Target, a helix-turn-helix transcriptional regulator from Lactobacillaceae: MSFKDDIKTLRRQSNLTQEALAQKLHVTRQTVSTWETGKNMPSLETLHALSQLFNISLEKLLFNEEIAMKKDNIVVGLLV

Starting antibody Fv: VH: QVQLVQSGGGVVQPGRSLKLSCLASGYTSDSYFMNWVKQRPGRGLEWIGRILWKFGQIHYNQDFKDRFTISRDKSKNTLYLQMNSLRPEDTAVYYCARDQDGSLDDWGQGTLVTVSS VL: DIQMTQSPSTLSASVGDRVTITCKASENIEDQLSWYQQKPGKAPKLLIYGASNLQTGVPSRFSGSGSGTDFTLTISSLQPDDFATYYCGQIEMAPGTFGQGTKVEVK

Predicted starting complex, target first:
């Protein structure tokens, strides 16, 4: 699972402090800290909000790039 | 066993271009930023920008954004700095450095670029 | 942009001295402050991360303290190997920024 490893870098890429991210998601800063240390996972609703905020798919946020690449291939197949 | 090995420096005339390379090895995760840092002779450290290794998104120091481009090739584990329209004030040592957790914990050896007529 | 101001710019000291270097951020950066050591002709080396955590391999005579905007690097008993230039920096928020450096030189 890549979420723990990616959440901190994605937050920093958005130029958000833990406090600022917490405010946007209506959680505490401590809650964000538990995500980044791997002690907790966000709810599915919160994961959806994170996906929108970071502008990445929920699959990329939760899983490795191989799963995201397989989804992209399926989309290409539907267009053919 | 983590290592950053730099190459691509040299002496160039003003107005020319140069592409610096930084080869990374020994990393087990791709959840980090790679940074470029400039240091003019006898001066302090100046942050140029960084790339989020996994997703490829980039931050630039605005002072460099118009002439410098950061890129990477994941298949070669190599970070690049393309420097265009070089000026005498670009004469410096350029470092690549890894940032995993909010600090520059691994540094390359530095690459000297000299811009002189 | 978060400006980092180091003090002093140059410090003369003798082996055995307690050395203190300060760094002030222009806005609250919590504990997201790092200290680096650089010797002539060498790349910088991380000493302290998260304001107070000692990087692996760094001697215990180095310590960091502070939070918010005011930070301190302390060398409890200066050794010959410690004559160098020291930088504070933050890269949590882009753009990354560094202090101007403090050169610690022999008295």
């Amino acid at each position: 699972m890549s979420f723990k490893d990616d959440i901190k870098t994605l937050r920093r890429q958005s130029n958000l402090t833990q406090e600022a991210l917490a405010q946007k998601l209506h959680v505490t800063r401590q809650t964000v800290s538990t995500w980044e240390t791997g002690k907790n996972m966000p709810s599915l609703e919160t994961l959806h909000a994170l996906s929108q905020l970071f502008n990445i798919s929920l699959e990329k946020l939760l899983f490795n790039e191989e799963i995201a690449m397989k989804k992209d291939n399926i989309v290409v197949g539907l267009l053919v | 066993q983590v290592q950053l090995v730099q190459s691509g420096g040299g002496v160039v005339q003003p107005g020319r271009s140069l592409k610096l390379s930084c080869l990374a090895s020994g990393y087990t995760s791709d959840s980090y930023f790679m940074n470029w840092v400039k240091q003019r002779p006898g001066r302090g450290l100046e942050w140029i920008g960084r790339i989020l290794w996994k997703f490829g998104q980039i931050h630039y120091n605005q002072d460099f954004k118009d002439r410098f481009t950061i890129s990477r090739d994941k298949s070669k584990n190599t970070l690049y700095l393309q420097m265009n329209s070089l000026r005498p004030e670009d004469t410096a040592v350029y470092y690549c450095a890894r940032d995993q957790d909010g600090s520059l914990d691994d540094w390359g050896q530095g690459t000297l670029v000299t811009v002189s007529s | 942009d978060i400006q980092m101001t180091q003090s002093p710019s140059t410090l003369s000291a003798s082996v055995g001295d307690r050395v203190t270097i300060t760094c002030k951020a222009s806005e609250n950066i919590e504990d997201q402050l790092s200290w680096y050591q650089q010797k002539p002709g060498k790349a910088p080396k991380l000493l302290i991360y998260g304001a107070s955590n000692l990087q692996t391999g760094v001697p215990s005579r180095f310590s960091g303290s502070g939070s918010g905007t005011d930070f301190t690097l302390t060398i409890s008993s200066l050794q010959p190997d410690d004559f160098a230039t020291y930088y504070c920096g933050q890269i949590e928020m882009a753009p990354g920024t560094f202090g101007q450096g403090t050169k610690v030189e022999v008295k």

The site centred on the target helix carrying Asp5, Asp6, Lys8, Thr9, Leu10, Arg11, Arg12 and Gln13, and extended to loop residues Asn15, Leu16 and Ile56. In the starting design, CDR-H1 and CDR-H2 lay along this helix, CDR-H3 paired acidic side chains with Lys8 and Arg12, and CDR-L3 reached both arginines and the following loop.

Binder residues are labelled VH or VL and numbered sequentially along each chain; unlabelled residues belong to the target. All structures and binding changes here were computational predictions, not experimental observations. Each trial began from the best design so far, the incumbent.

## Trial 1

VH Ser31Val decreased predicted affinity sharply. In CDR-H1, the serine had rested against Asp5 and hydrogen-bonded to Asp6. Valine, which has no hydroxyl, leaned on Thr9 instead. VH Lys54 and VH Phe55 also lost their contacts with Asp6, including the lysine's salt bridge, suggesting a wider loosening around that aspartate.

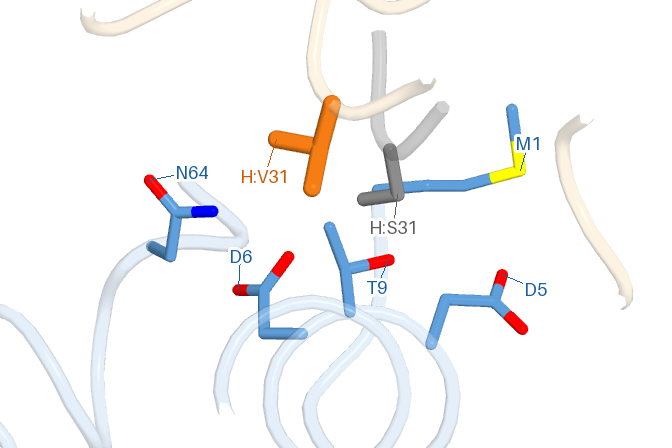
VH Ser31Val near Asp5, Asp6 and Thr9, with the old side chain gray, the new one orange and target residues blue. Here and below, any dashes link polar atoms that lie close in one sampled model; a bond that most other predictions lack is treated as absent in the text.

## Trial 2

With VL Glu30Tyr, predicted affinity decreased. This CDR-L1 glutamate had only grazed Arg29, and tyrosine found no stable contact. Losing a long-range attraction to the arginine may have mattered. The starting design remained the incumbent.

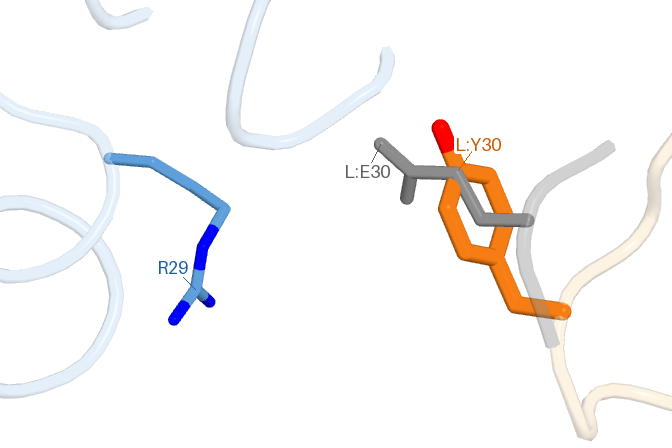
VL Glu30Tyr with target Arg29.

## Trial 3

Together, VH Phe33Leu and VH Leu52Ile increased predicted affinity. In CDR-H1, the phenylalanine had touched Thr9, Arg12 and Gln13, whereas the smaller leucine kept only Thr9. In CDR-H2, isoleucine retained its predecessor's packing against Thr9 and Gln13 and added the hydrophobic Leu10.

Nearby, VH Arg50 gained hydrogen bonds and packing with Gln13, VH His59 kept only its bond to that residue's backbone, and VL Met93 left Leu16. The pair may have let the helix settle more comfortably, but neither mutation was tested alone. Both were carried forward in the new incumbent.

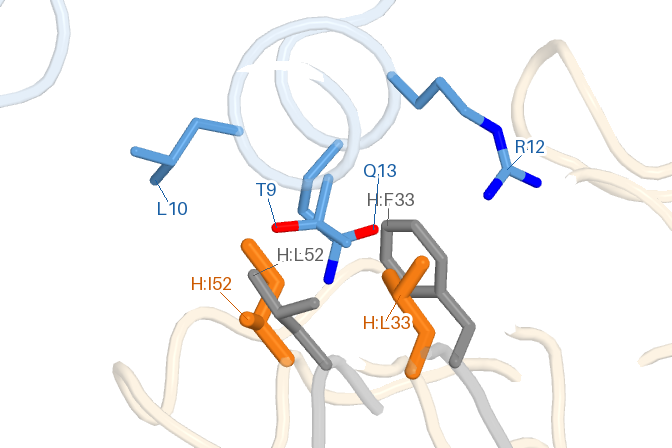
VH Phe33Leu and VH Leu52Ile with target Thr9, Leu10, Arg12 and Gln13.

## Trial 4

A large decrease in predicted affinity followed VH Ile58Leu. Both isomers made only glancing contact with Gln13 from CDR-H2, so the contacts did not explain the loss.

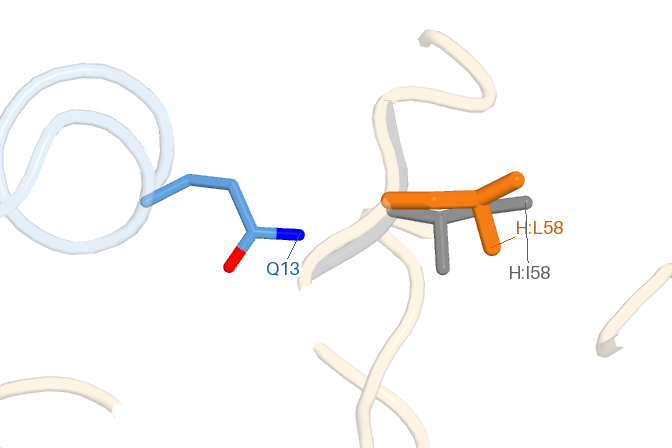
VH Ile58Leu with target Gln13.

## Trial 5

VH Leu33Tyr greatly decreased predicted affinity. Leucine had packed against Thr9, but the tyrosine variant could not be placed reliably on the target. Since phenylalanine had fitted in the starting design, the extra hydroxyl, or a ring combined with VH Ile52, may have been hard to accommodate.

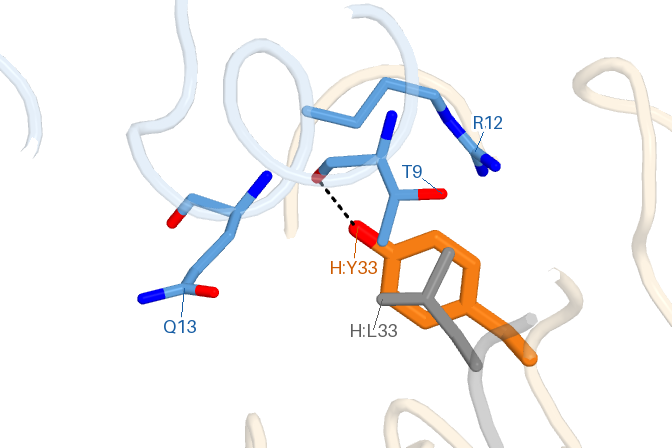
VH Leu33Tyr with target Thr9, Arg12 and Gln13.

## Trial 6

Predicted affinity decreased with VL Met93Ile. The CDR-L3 methionine had lain against Asn15, which isoleucine scarcely reached, and VH Arg50 stopped packing against Gln13. A long, flexible side chain probably suited this target loop better than a shorter, branched one.

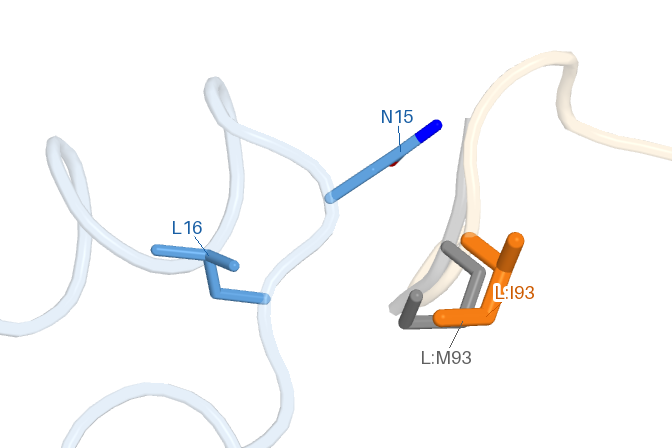
VL Met93Ile with target Asn15 and Leu16.

## Trial 7

VH Gly102Ser brought a steep decrease in predicted affinity. The CDR-H3 glycine had brushed Arg12, and serine brushed both Lys8 and Arg12, while VH Arg50 lost its packing against Gln13. These small shifts hardly explained the outcome; the loop may have needed glycine's backbone freedom.

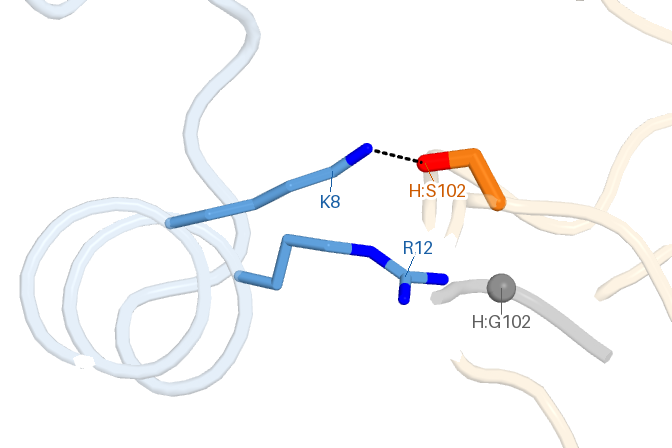
VH Gly102Ser with target Lys8 and Arg12.

## Trial 8

For VH Ser31His, predicted affinity decreased markedly. Histidine packed against Asp5 and hydrogen-bonded to it, but gave up serine's bond to Asp6. The packing between VH Arg50 and Gln13 also disappeared. Engaging the neighbouring aspartate apparently could not compensate.

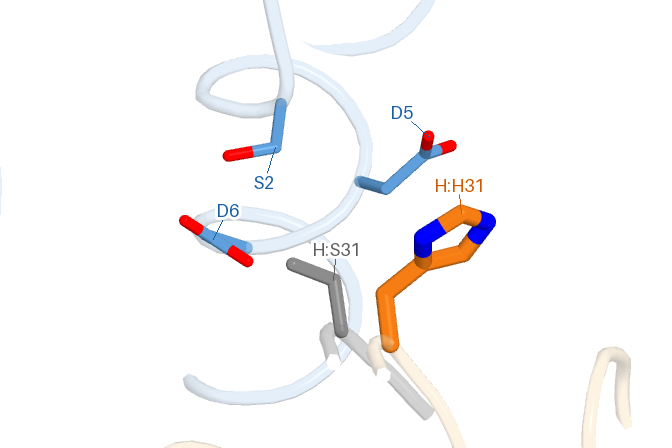
VH Ser31His with target Ser2, Asp5 and Asp6.

## Trial 9

VH Ile52Asp decreased predicted affinity. Aspartate traded isoleucine's packing against Thr9, Leu10 and Gln13 for a hydrogen bond to Thr9. VH Leu33 picked up contact with Gln13, while the backbone of VH Arg50 lost its bond to that residue. Stripping water from a carboxylate beside Leu10 probably cost more than the new bond returned.

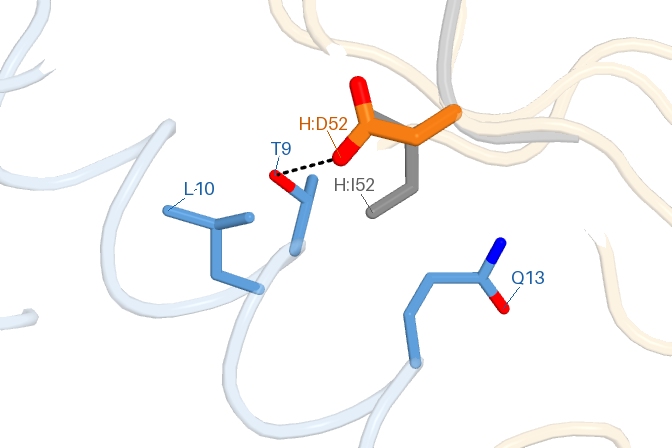
VH Ile52Asp with target Thr9, Leu10 and Gln13.

## Trial 10

Combining VH Tyr32His with VH Leu33Val decreased predicted affinity substantially. In CDR-H1, the tyrosine had skimmed Thr9 and the leucine had packed against it. The double mutant gave no dependable binding arrangement, so its contacts could not be interpreted, nor the loss assigned to either mutation.

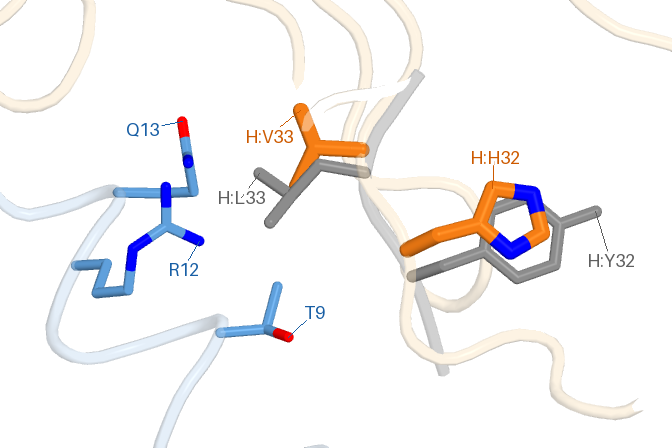
VH Tyr32His and VH Leu33Val with target Thr9, Arg12 and Gln13.

## Trial 11

With VH His59Ser, predicted affinity increased. The CDR-H2 histidine had hydrogen-bonded to the backbone of Gln13. Serine preserved that bond and also bonded to the glutamine's side chain, although VH Arg50 no longer packed there. A small hydroxyl seemed to fit these polar groups better than an imidazole ring. The mutation joined VH Leu33 and VH Ile52 in the incumbent.

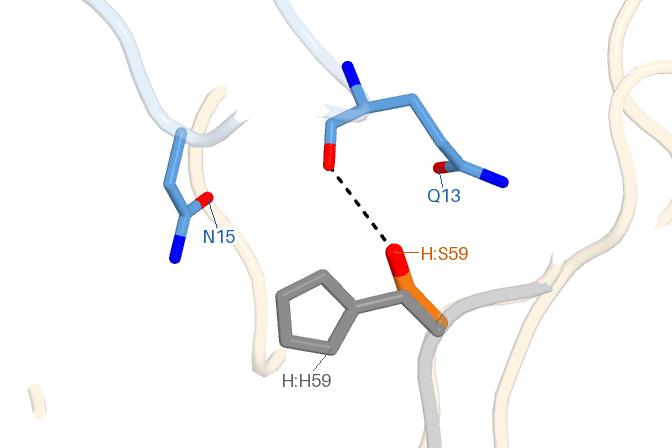
VH His59Ser with target Gln13 and Asn15.

## Trial 12

VH Asp99Gly caused a large decrease in predicted affinity. The CDR-H3 aspartate had formed a salt bridge with Arg12, whereas glycine made no lasting contact. Also lost were the VL Ile91 backbone bond to Arg12, the VL Glu92 salt bridge with Arg11 and the VH Ser59 bond to the Gln13 side chain.

New packing, of VH Gln57 against Ile56 and VH Ser59 against Gln13, did not make up the difference. The aspartate appeared to anchor a polar network spanning both antibody chains.

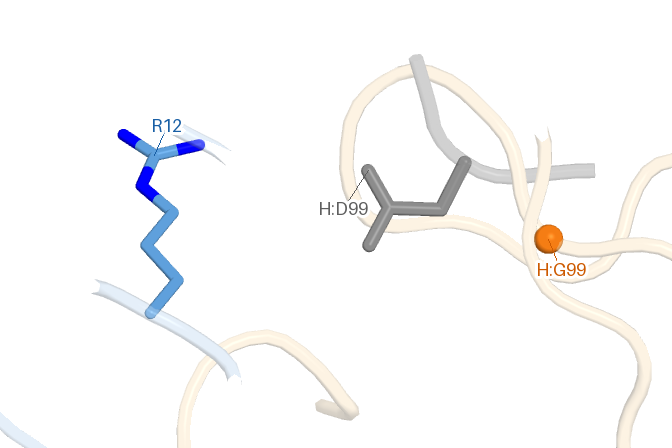
VH Asp99Gly with target Arg12.

## Trial 13

Predicted affinity decreased strongly with VH Ser31Gln. The hydrogen bond to Asp6 vanished, and glutamine found no steady partner. Valine and histidine had forfeited the same bond, which suggested that serine's short reach and hydroxyl mattered more than polarity alone.

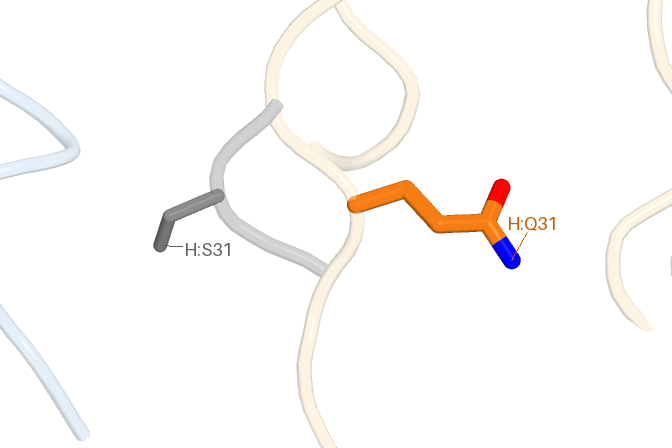
VH Ser31Gln, with the old binder overlaid on the new pose and no target residue near enough to draw.

## Trial 14

VH Phe55Leu decreased predicted affinity by a wide margin. Leucine touched the same residues from CDR-H2, namely Asp6, Leu10, Ile56 and Lys60, and its backbone added a hydrogen bond to Lys60. However, VH Ser31 lost its bond to Asp6, and VH Ser59 its bond to the Gln13 side chain. The broad aromatic ring may have filled this partly hydrophobic patch better and kept those bonds aligned.

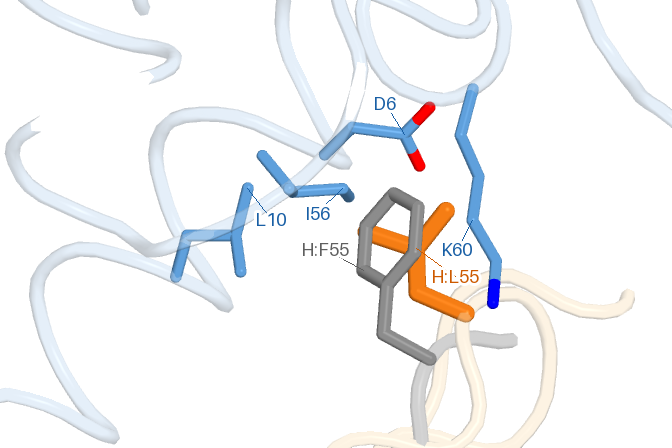
VH Phe55Leu with target Asp6, Leu10, Ile56 and Lys60.

## Trial 15

VH Ile52Thr left predicted affinity essentially unchanged, and the incumbent was kept. Threonine held on to Gln13 but not Thr9 or Leu10. VH Leu33 gained contact with Gln13, and VH Lys54 stopped packing against Asp6. Since reduced packing was tolerated here, aspartate's earlier penalty more likely reflected its charge or shape; threonine, like isoleucine, is neutral and beta-branched.

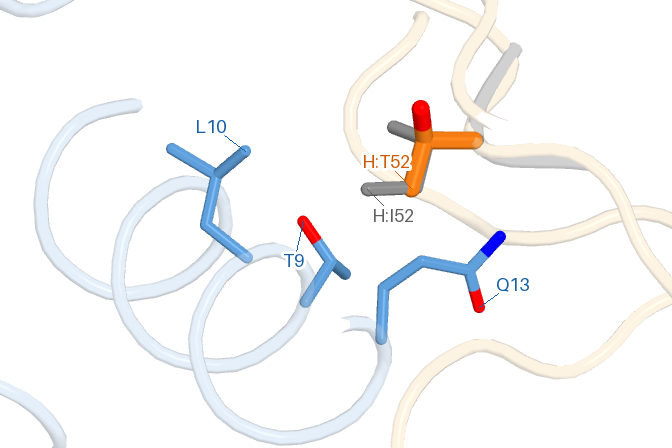
VH Ile52Thr with target Thr9, Leu10 and Gln13.

## Final design

The best design carried VH Phe33Leu, VH Leu52Ile and VH His59Ser. Its predicted affinity was greatly increased over the start, and its interface was modelled with confidence.

Final sequence: VH: QVQLVQSGGGVVQPGRSLKLSCLASGYTSDSYLMNWVKQRPGRGLEWIGRIIWKFGQISYNQDFKDRFTISRDKSKNTLYLQMNSLRPEDTAVYYCARDQDGSLDDWGQGTLVTVSS VL: DIQMTQSPSTLSASVGDRVTITCKASENIEDQLSWYQQKPGKAPKLLIYGASNLQTGVPSRFSGSGSGTDFTLTISSLQPDDFATYYCGQIEMAPGTFGQGTKVEVK

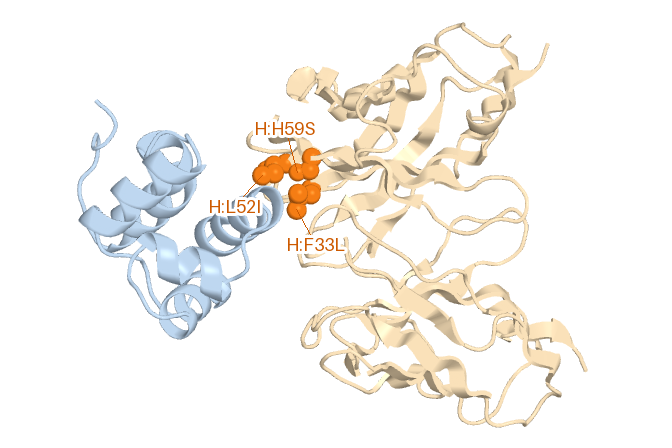
The whole final complex, with the target pale blue, the binder pale orange and side chains that differ from the start as orange spheres.

## What the predictions favored

The predictions favored acidic partners for the target's basic residues: VH Asp99 at Arg12, VL Glu92 at Arg11 and Arg12, and VH Asp101 at Lys8, though only the first was tested. Small hydroxyls suited the polar sites, with VH Ser31 bonding to Asp6 and VH Ser59 to Gln13, supported respectively by the unvaried VH Lys54 and VH Arg50.

For packing, they favored aromatic VH Phe55 against Leu10 and Ile56, flexible VL Met93 against Asn15, and VH Leu33 over Thr9 combined with a neutral, beta-branched residue at VH 52.

They disfavored larger side chains at VH 31, tyrosine at VH 33, aspartate at VH 52, and removal of the ring at VH 55 or the acid at VH 99. VH Ile58, VH Gly102 and VL Glu30 were also better left alone: each made little direct contact, yet the replacement tried at each decreased predicted affinity.